User: The target, from a bacterial transporter, is: MGDFSAFLIHHSSLNMDPLHGVKLETIVTELVEEFGFERLGKLIPINCFISNPSIKSSLTFLRKTPWARTKVEELYINRIVNIRNSE
The starting minibinder is: SEEEEDEEIIRKIIKSTAEMLTFAAEQVKVARKMPSLELAERAIEIFEEYIEGGEEINKTLKDPKLAEKLENLKEAVNKFKRELKERKEKAEAQ

Structure prediction before any mutation:
Amino acid sequence: MGDFSAFLIHHSSLNMDPLHGVKLETIVTELVEEFGFERLGKLIPINCFISNPSIKSSLTFLRKTPWARTKVEELYINRIVNIRNSE
Amino acid sequence: SEEEEDEEIIRKIIKSTAEMLTFAAEQVKVARKMPSLELAERAIEIFEEYIEGGEEINKTLKDPKLAEKLENLKEAVNKFKRELKERKEKAEAQ
């Protein structure tokens, strides 16, 4: 057993290979450059992208909120990393 | 078009969120078997974060399958919380 420990590890380390060495600040900065906060808030409708958004406030929230960080990282992989690599 | 691209991305976010909520509900079953009261309480906090996040997203997206997944996870977590309360009461009585 011990499978809940694996869940915590998996959740905290979800899909680390494509993001190895990429800081959260870089992820958020590049997503904001690509989409802007308005479009980001449509795609991932969380308060840090909708209400008085800024890179600083988004980083503060995402560092404290692993669930939200995971969604942001998934978007980055699918729209920025994968497109960049497929070129 | 940008609108078509956004719709595709949103569908992927919905699918990923639904899979996450389903996985969390399965993990509740695993967490209920943990003997540590401290770890059980920590697990409930994590599951509630998943519920809050899913609800925040679905407040805008209003996807009925996400709503169903959220209801199922809430039910599972509520059951876990009731069981944990009983375990804590037994431990305090001893």
Where do they meet?

Expert: The binder's first two helices cover a partly hydrophobic surface that includes the target's Phe7, Leu43, Pro45 and Trp67, with Arg39 and Arg79 at one end. All structures and outcomes here are computed predictions, judged at the interface, rather than measurements.

User: With glycine in place of the binder's Glu5, is predicted binding better or worse?

Expert: Far worse. Glu5, in the first helix, forms salt bridges with the target's Arg39 and Arg79. Glycine makes neither and may also loosen the helix. The starting sequence remains the working design.

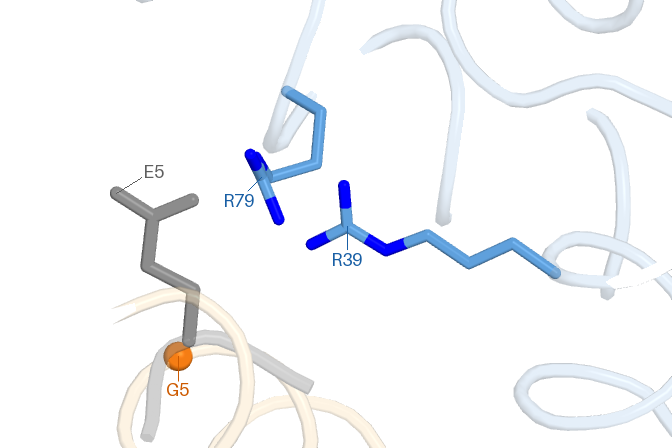
Glycine (orange) in place of Glu5 (gray), with the target's Arg39 and Arg79 (blue). Dashes in these pictures mark polar contacts in a single prediction; the text follows the consensus of the predictions, so the two can differ.

User: Is the mutant with phenylalanine in place of Met20, further along that helix, expected to bind worse?

Expert: Yes, worse. Methionine rests against the target's Trp67, whereas phenylalanine meets its Phe7 instead, and the binder's Gln27 loses the target's Phe4. A flexible chain probably fits here better than a rigid ring.

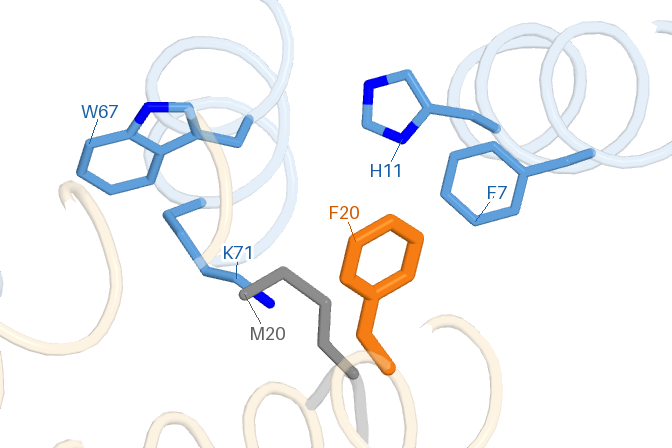
Phenylalanine in place of Met20, with the target's Phe7 and Trp67.

User: Estimate what aspartate in place of Glu56, in the second helix, does to binding.

Expert: It likely impairs it greatly. Glutamate lies against the target's Ile46 and hydrogen-bonds to its Asn47 backbone. Aspartate keeps the charge but only grazes that loop, apparently being one carbon too short.

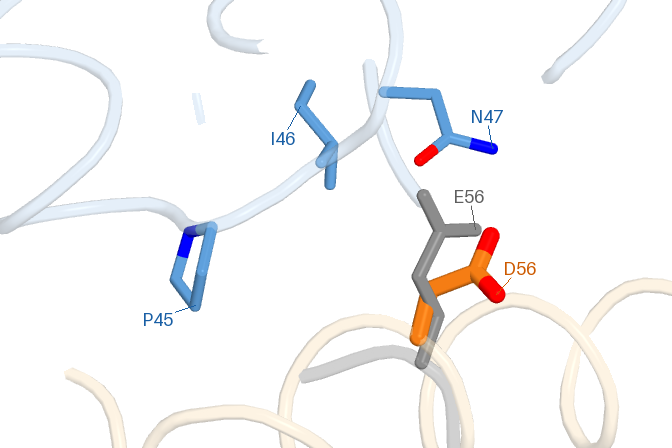
Aspartate in place of Glu56, with the target's Pro45, Ile46 and Asn47.

User: With methionine in place of Ile9, does the modelled binder hold on as well?

Expert: No, far less well. From the first helix, isoleucine contacts the target's Leu43, Leu75 and Arg79. Methionine keeps both leucines but trades Arg79 for Phe35, and the binder's Glu5 loses its bridge to Arg79. The longer chain may disturb that charge pairing.

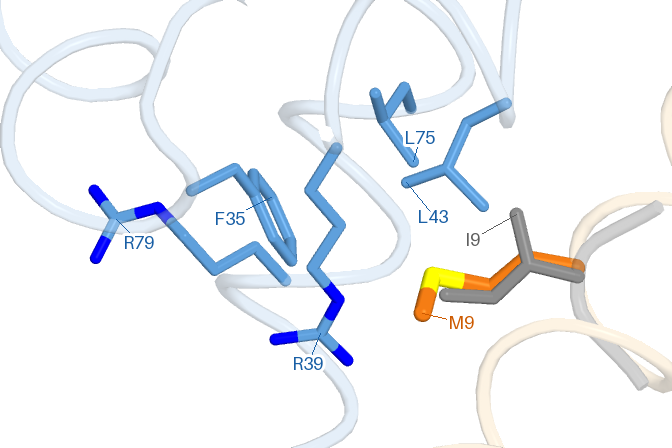
Methionine in place of Ile9, with the target's Phe35, Leu43, Leu75 and Arg79.

User: Tell me how predicted binding changes with arginine in place of Gly53 and glutamine in place of Glu56.

Expert: It is far worse, with no reliable bound arrangement. Gly53, in the second helix, just brushes the target's Trp67, so arginine may crowd it, while glutamine removes the charge beside the target's Asn47 backbone. This mutant cannot separate the two effects.

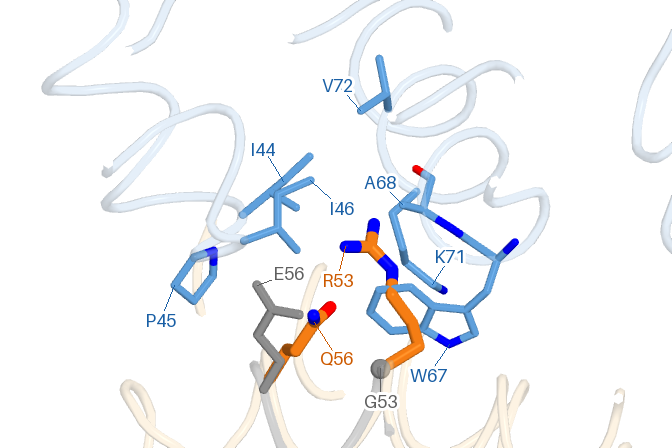
Arginine and glutamine in place of Gly53 and Glu56, overlaid on the earlier pose near the target's Ile46 and Trp67.

User: Will asparagine in place of Asp6 weaken predicted binding?

Expert: Yes, greatly, and the binder's placement becomes uncertain. This first-helix aspartate touches the target's Leu43 and forms a salt bridge with its Arg39. Asparagine is similar in size but neutral, which suggests that the charge matters.

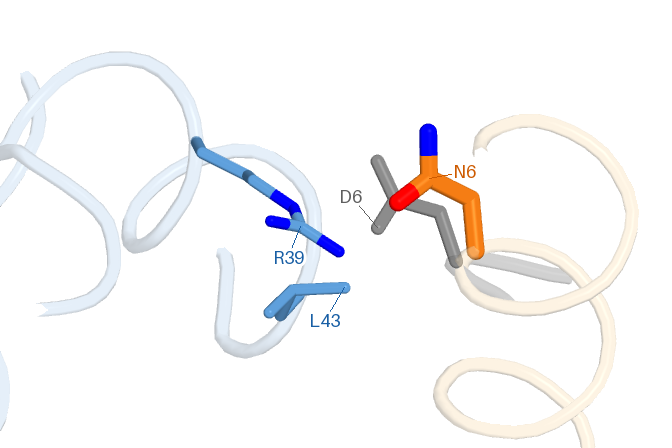
Asparagine in place of Asp6, overlaid on the earlier pose by the target's Arg39 and Leu43.

User: What would you estimate for phenylalanine in place of Met20 together with arginine in place of Glu56?

Expert: Binding is likely much impaired, and no dependable complex emerges. Phenylalanine alone costs less, so arginine probably adds to the damage. Its positive charge is poorly suited to replacing glutamate's hydrogen bond with the target's Asn47 backbone.

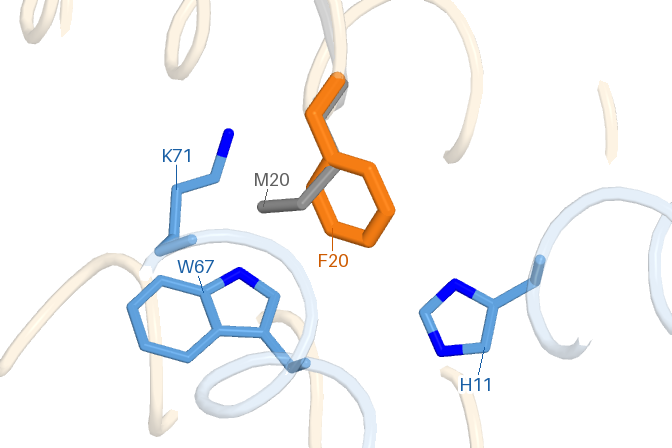
Phenylalanine in place of Met20, overlaid on the earlier pose near the target's His11, Trp67 and Lys71.

User: Is the hold expected to stay as good with tryptophan in place of Glu2?

Expert: No, it is far weaker, with no trustworthy pose. Glu2 lies against the target's Arg39 at the start of the first helix. A bulky, neutral ring presumably complements that arginine less well.

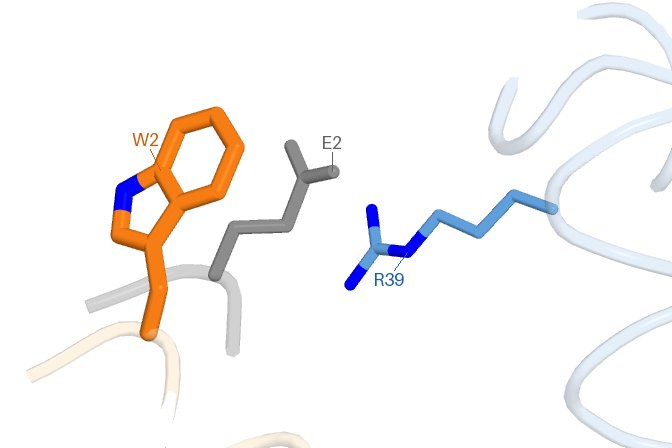
Tryptophan in place of Glu2, overlaid on the earlier pose beside the target's Arg39.

User: Is predicted binding better or worse with tyrosine in place of the binder's Leu39?

Expert: Better. Leucine, in the second helix, has no consistent target contact, while tyrosine reaches the target's Gly2. The binder's Phe23 gains the target's His11, though some contacts with its Phe4 and Phe7 disappear. The larger ring may help reseat the target's N-terminal segment. This becomes the working design.

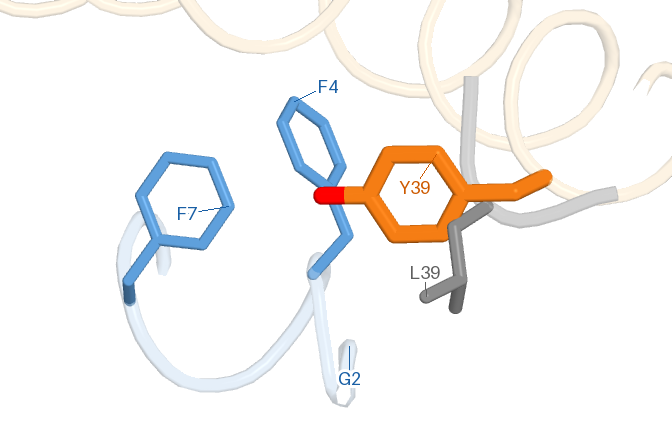
Tyrosine in place of Leu39, with the target's Gly2, Phe4 and Phe7.

User: Is the mutant with leucine in place of Gly53 expected to bind worse?

Expert: Yes, far worse, and it cannot be placed with confidence. Glycine sits close to the target's Trp67, probably leaving too little room even for a hydrophobic side chain.

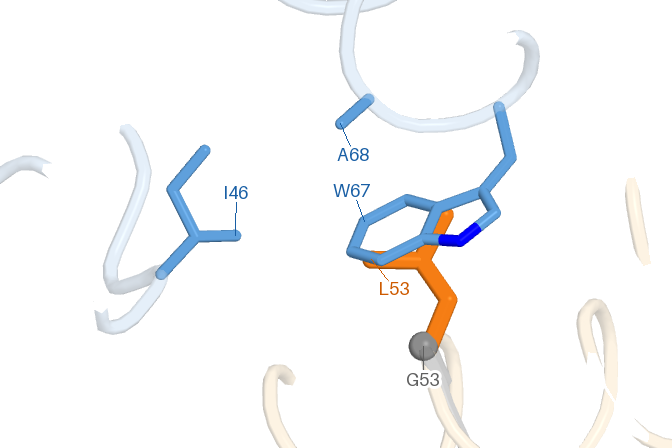
Leucine in place of Gly53, overlaid on the earlier pose near the target's Ile46, Trp67 and Ala68.

User: Estimate the effect of valine in place of Ile13 and glutamine in place of Ala24, both in the first helix.

Expert: The pair likely improves binding. Isoleucine presses on the target's Ile44, while valine only skims Leu43 and Ile44. Alanine hardly meets the target's Leu8, but glutamine hydrogen-bonds to its backbone. The binder's Met20, Phe23 and Tyr50 also gain contact with the target's His10, as Phe23 leaves His11. Neither replacement can be credited alone, and both join the working design.

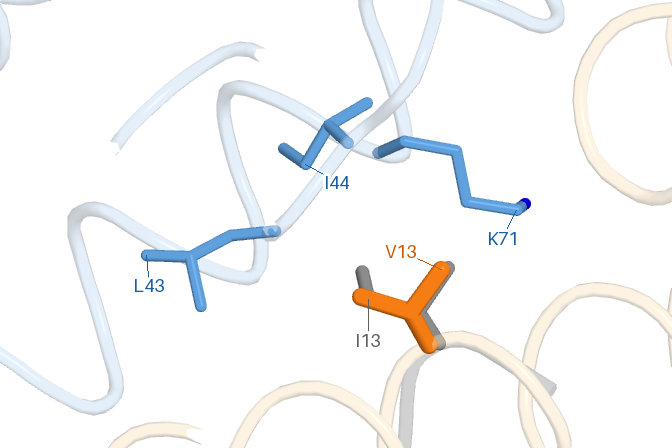
Valine in place of Ile13, with the target's Leu43, Ile44 and Lys71.

User: With only arginine in place of Gly53, does the modelled hold stay as good?

Expert: No, it is far weaker, without a credible pose. Arginine is costly even with the binder's Glu56 intact. Since leucine fares similarly, bulk beside the target's Trp67 is the likely problem.

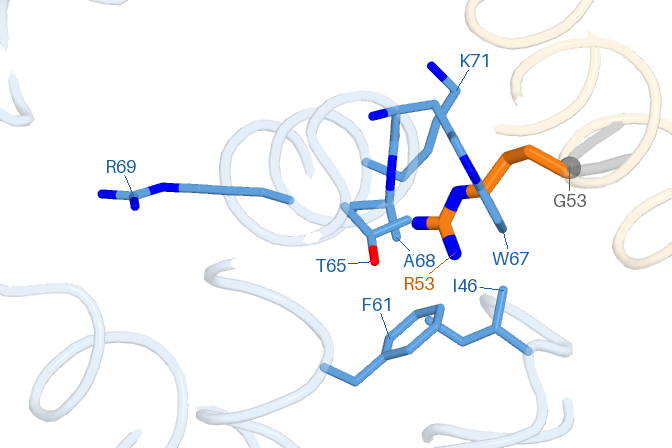
Arginine in place of Gly53, overlaid on the earlier pose near the target's Trp67, Ala68 and Lys71.

User: Tell me whether proline in place of Glu19 makes predicted binding better or worse.

Expert: Far worse, with no settled placement. In the working design, Glu19 hydrogen-bonds to the target's Ser13. Proline cannot make that bond and, lacking a backbone amide hydrogen, may kink the first helix.

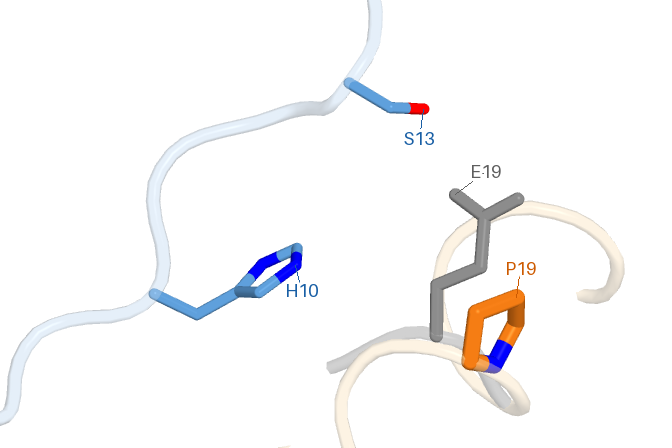
Proline in place of Glu19, overlaid on the earlier pose by the target's His10 and Ser13.

User: Is tyrosine in place of Glu2 expected to make binding worse?

Expert: Yes, much worse, and the pose is unreliable. Glu2 now forms a salt bridge with the target's Arg39. Tyrosine, like tryptophan, offers a ring where a negative charge seems preferred.

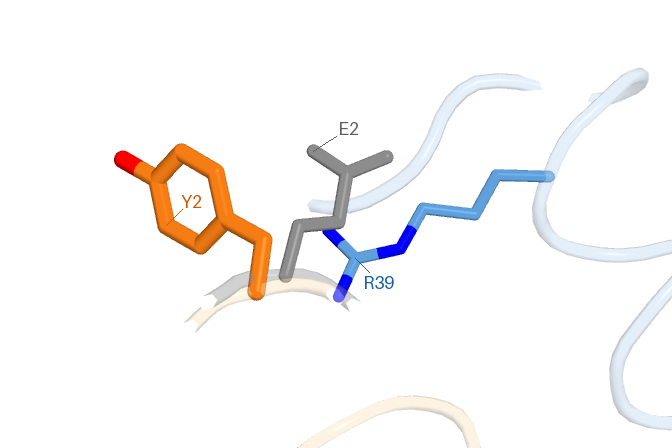
Tyrosine in place of Glu2, overlaid on the earlier pose beside the target's Arg39.

User: Estimate what phenylalanine in place of the binder's Tyr39 does.

Expert: It likely improves binding. Tyrosine by now leans on the target's Phe4, whereas phenylalanine nestles among Met1, Phe4, Ser5, Phe7 and Leu8. Losing the hydroxyl plausibly makes the ring easier to bury. The binder's Gln27 gains a hydrogen bond to the target's Phe7 backbone and its Glu38 reaches Met1, though its Arg42 and Ile46 each lose a contact. The working design takes this replacement.

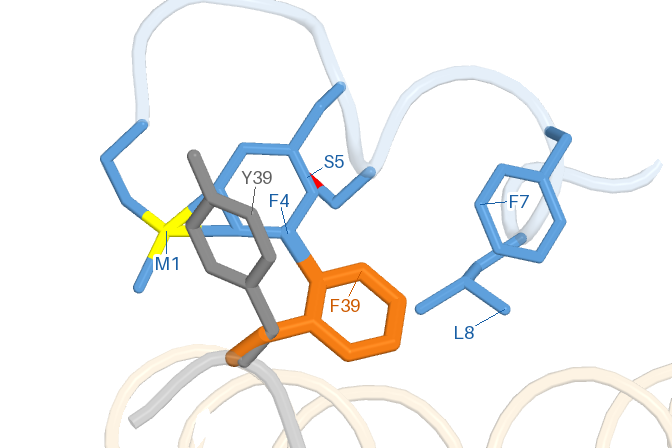
Phenylalanine in place of Tyr39, with the target's Met1, Phe4, Ser5, Phe7 and Leu8.

User: With lysine in place of Ile57, is the predicted hold as good as before?

Expert: No, far poorer, with no convincing complex. This second-helix isoleucine sits against the target's Pro45 and Trp67, where a charge is probably costly to bury.

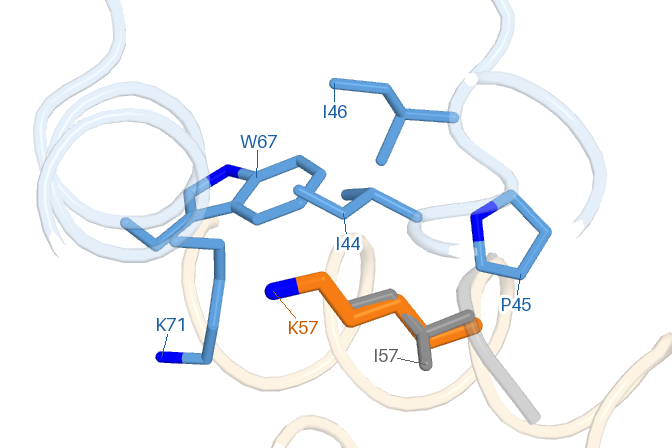
Lysine in place of Ile57, overlaid on the earlier pose near the target's Pro45 and Trp67.

User: Which design is best overall?

Expert: The one carrying Val13, Gln24 and Phe39, which has a confidently modelled interface and is predicted to bind far better than the start: SEEEEDEEIIRKVIKSTAEMLTFQAEQVKVARKMPSLEFAERAIEIFEEYIEGGEEINKTLKDPKLAEKLENLKEAVNKFKRELKERKEKAEAQ

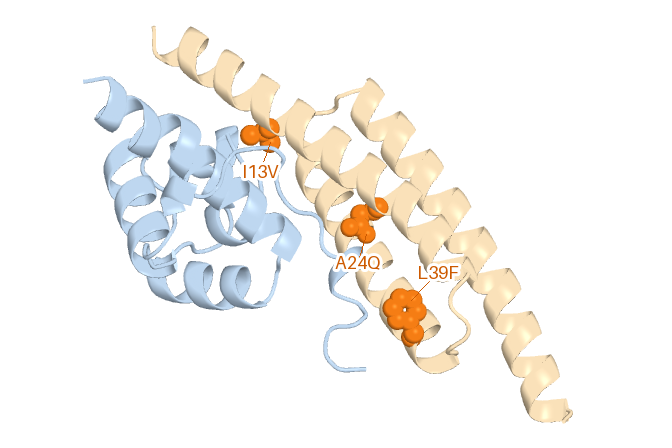
The final complex, target pale blue and binder pale orange, with side chains changed from the start as orange spheres.

User: What does this target want from a binder?

Expert: The predictions favor acidic residues at binder positions 2, 5 and 6, facing the target's Arg39 and Arg79, and a glutamate at 56, long enough to reach its Asn47 backbone.

For hydrophobic contact, they favor isoleucine at 9 against the target's Leu43 and Leu75, methionine at 20 and isoleucine at 57 against its Trp67, and phenylalanine at 39 within its N-terminal segment. Glutamine at 24, bonding to the target's Leu8 backbone, is favored in combination with valine at 13.

They argue against removing those negative charges, adding bulk at the binder's Gly53, putting a charge at 57, or interrupting the first helix with proline at 19.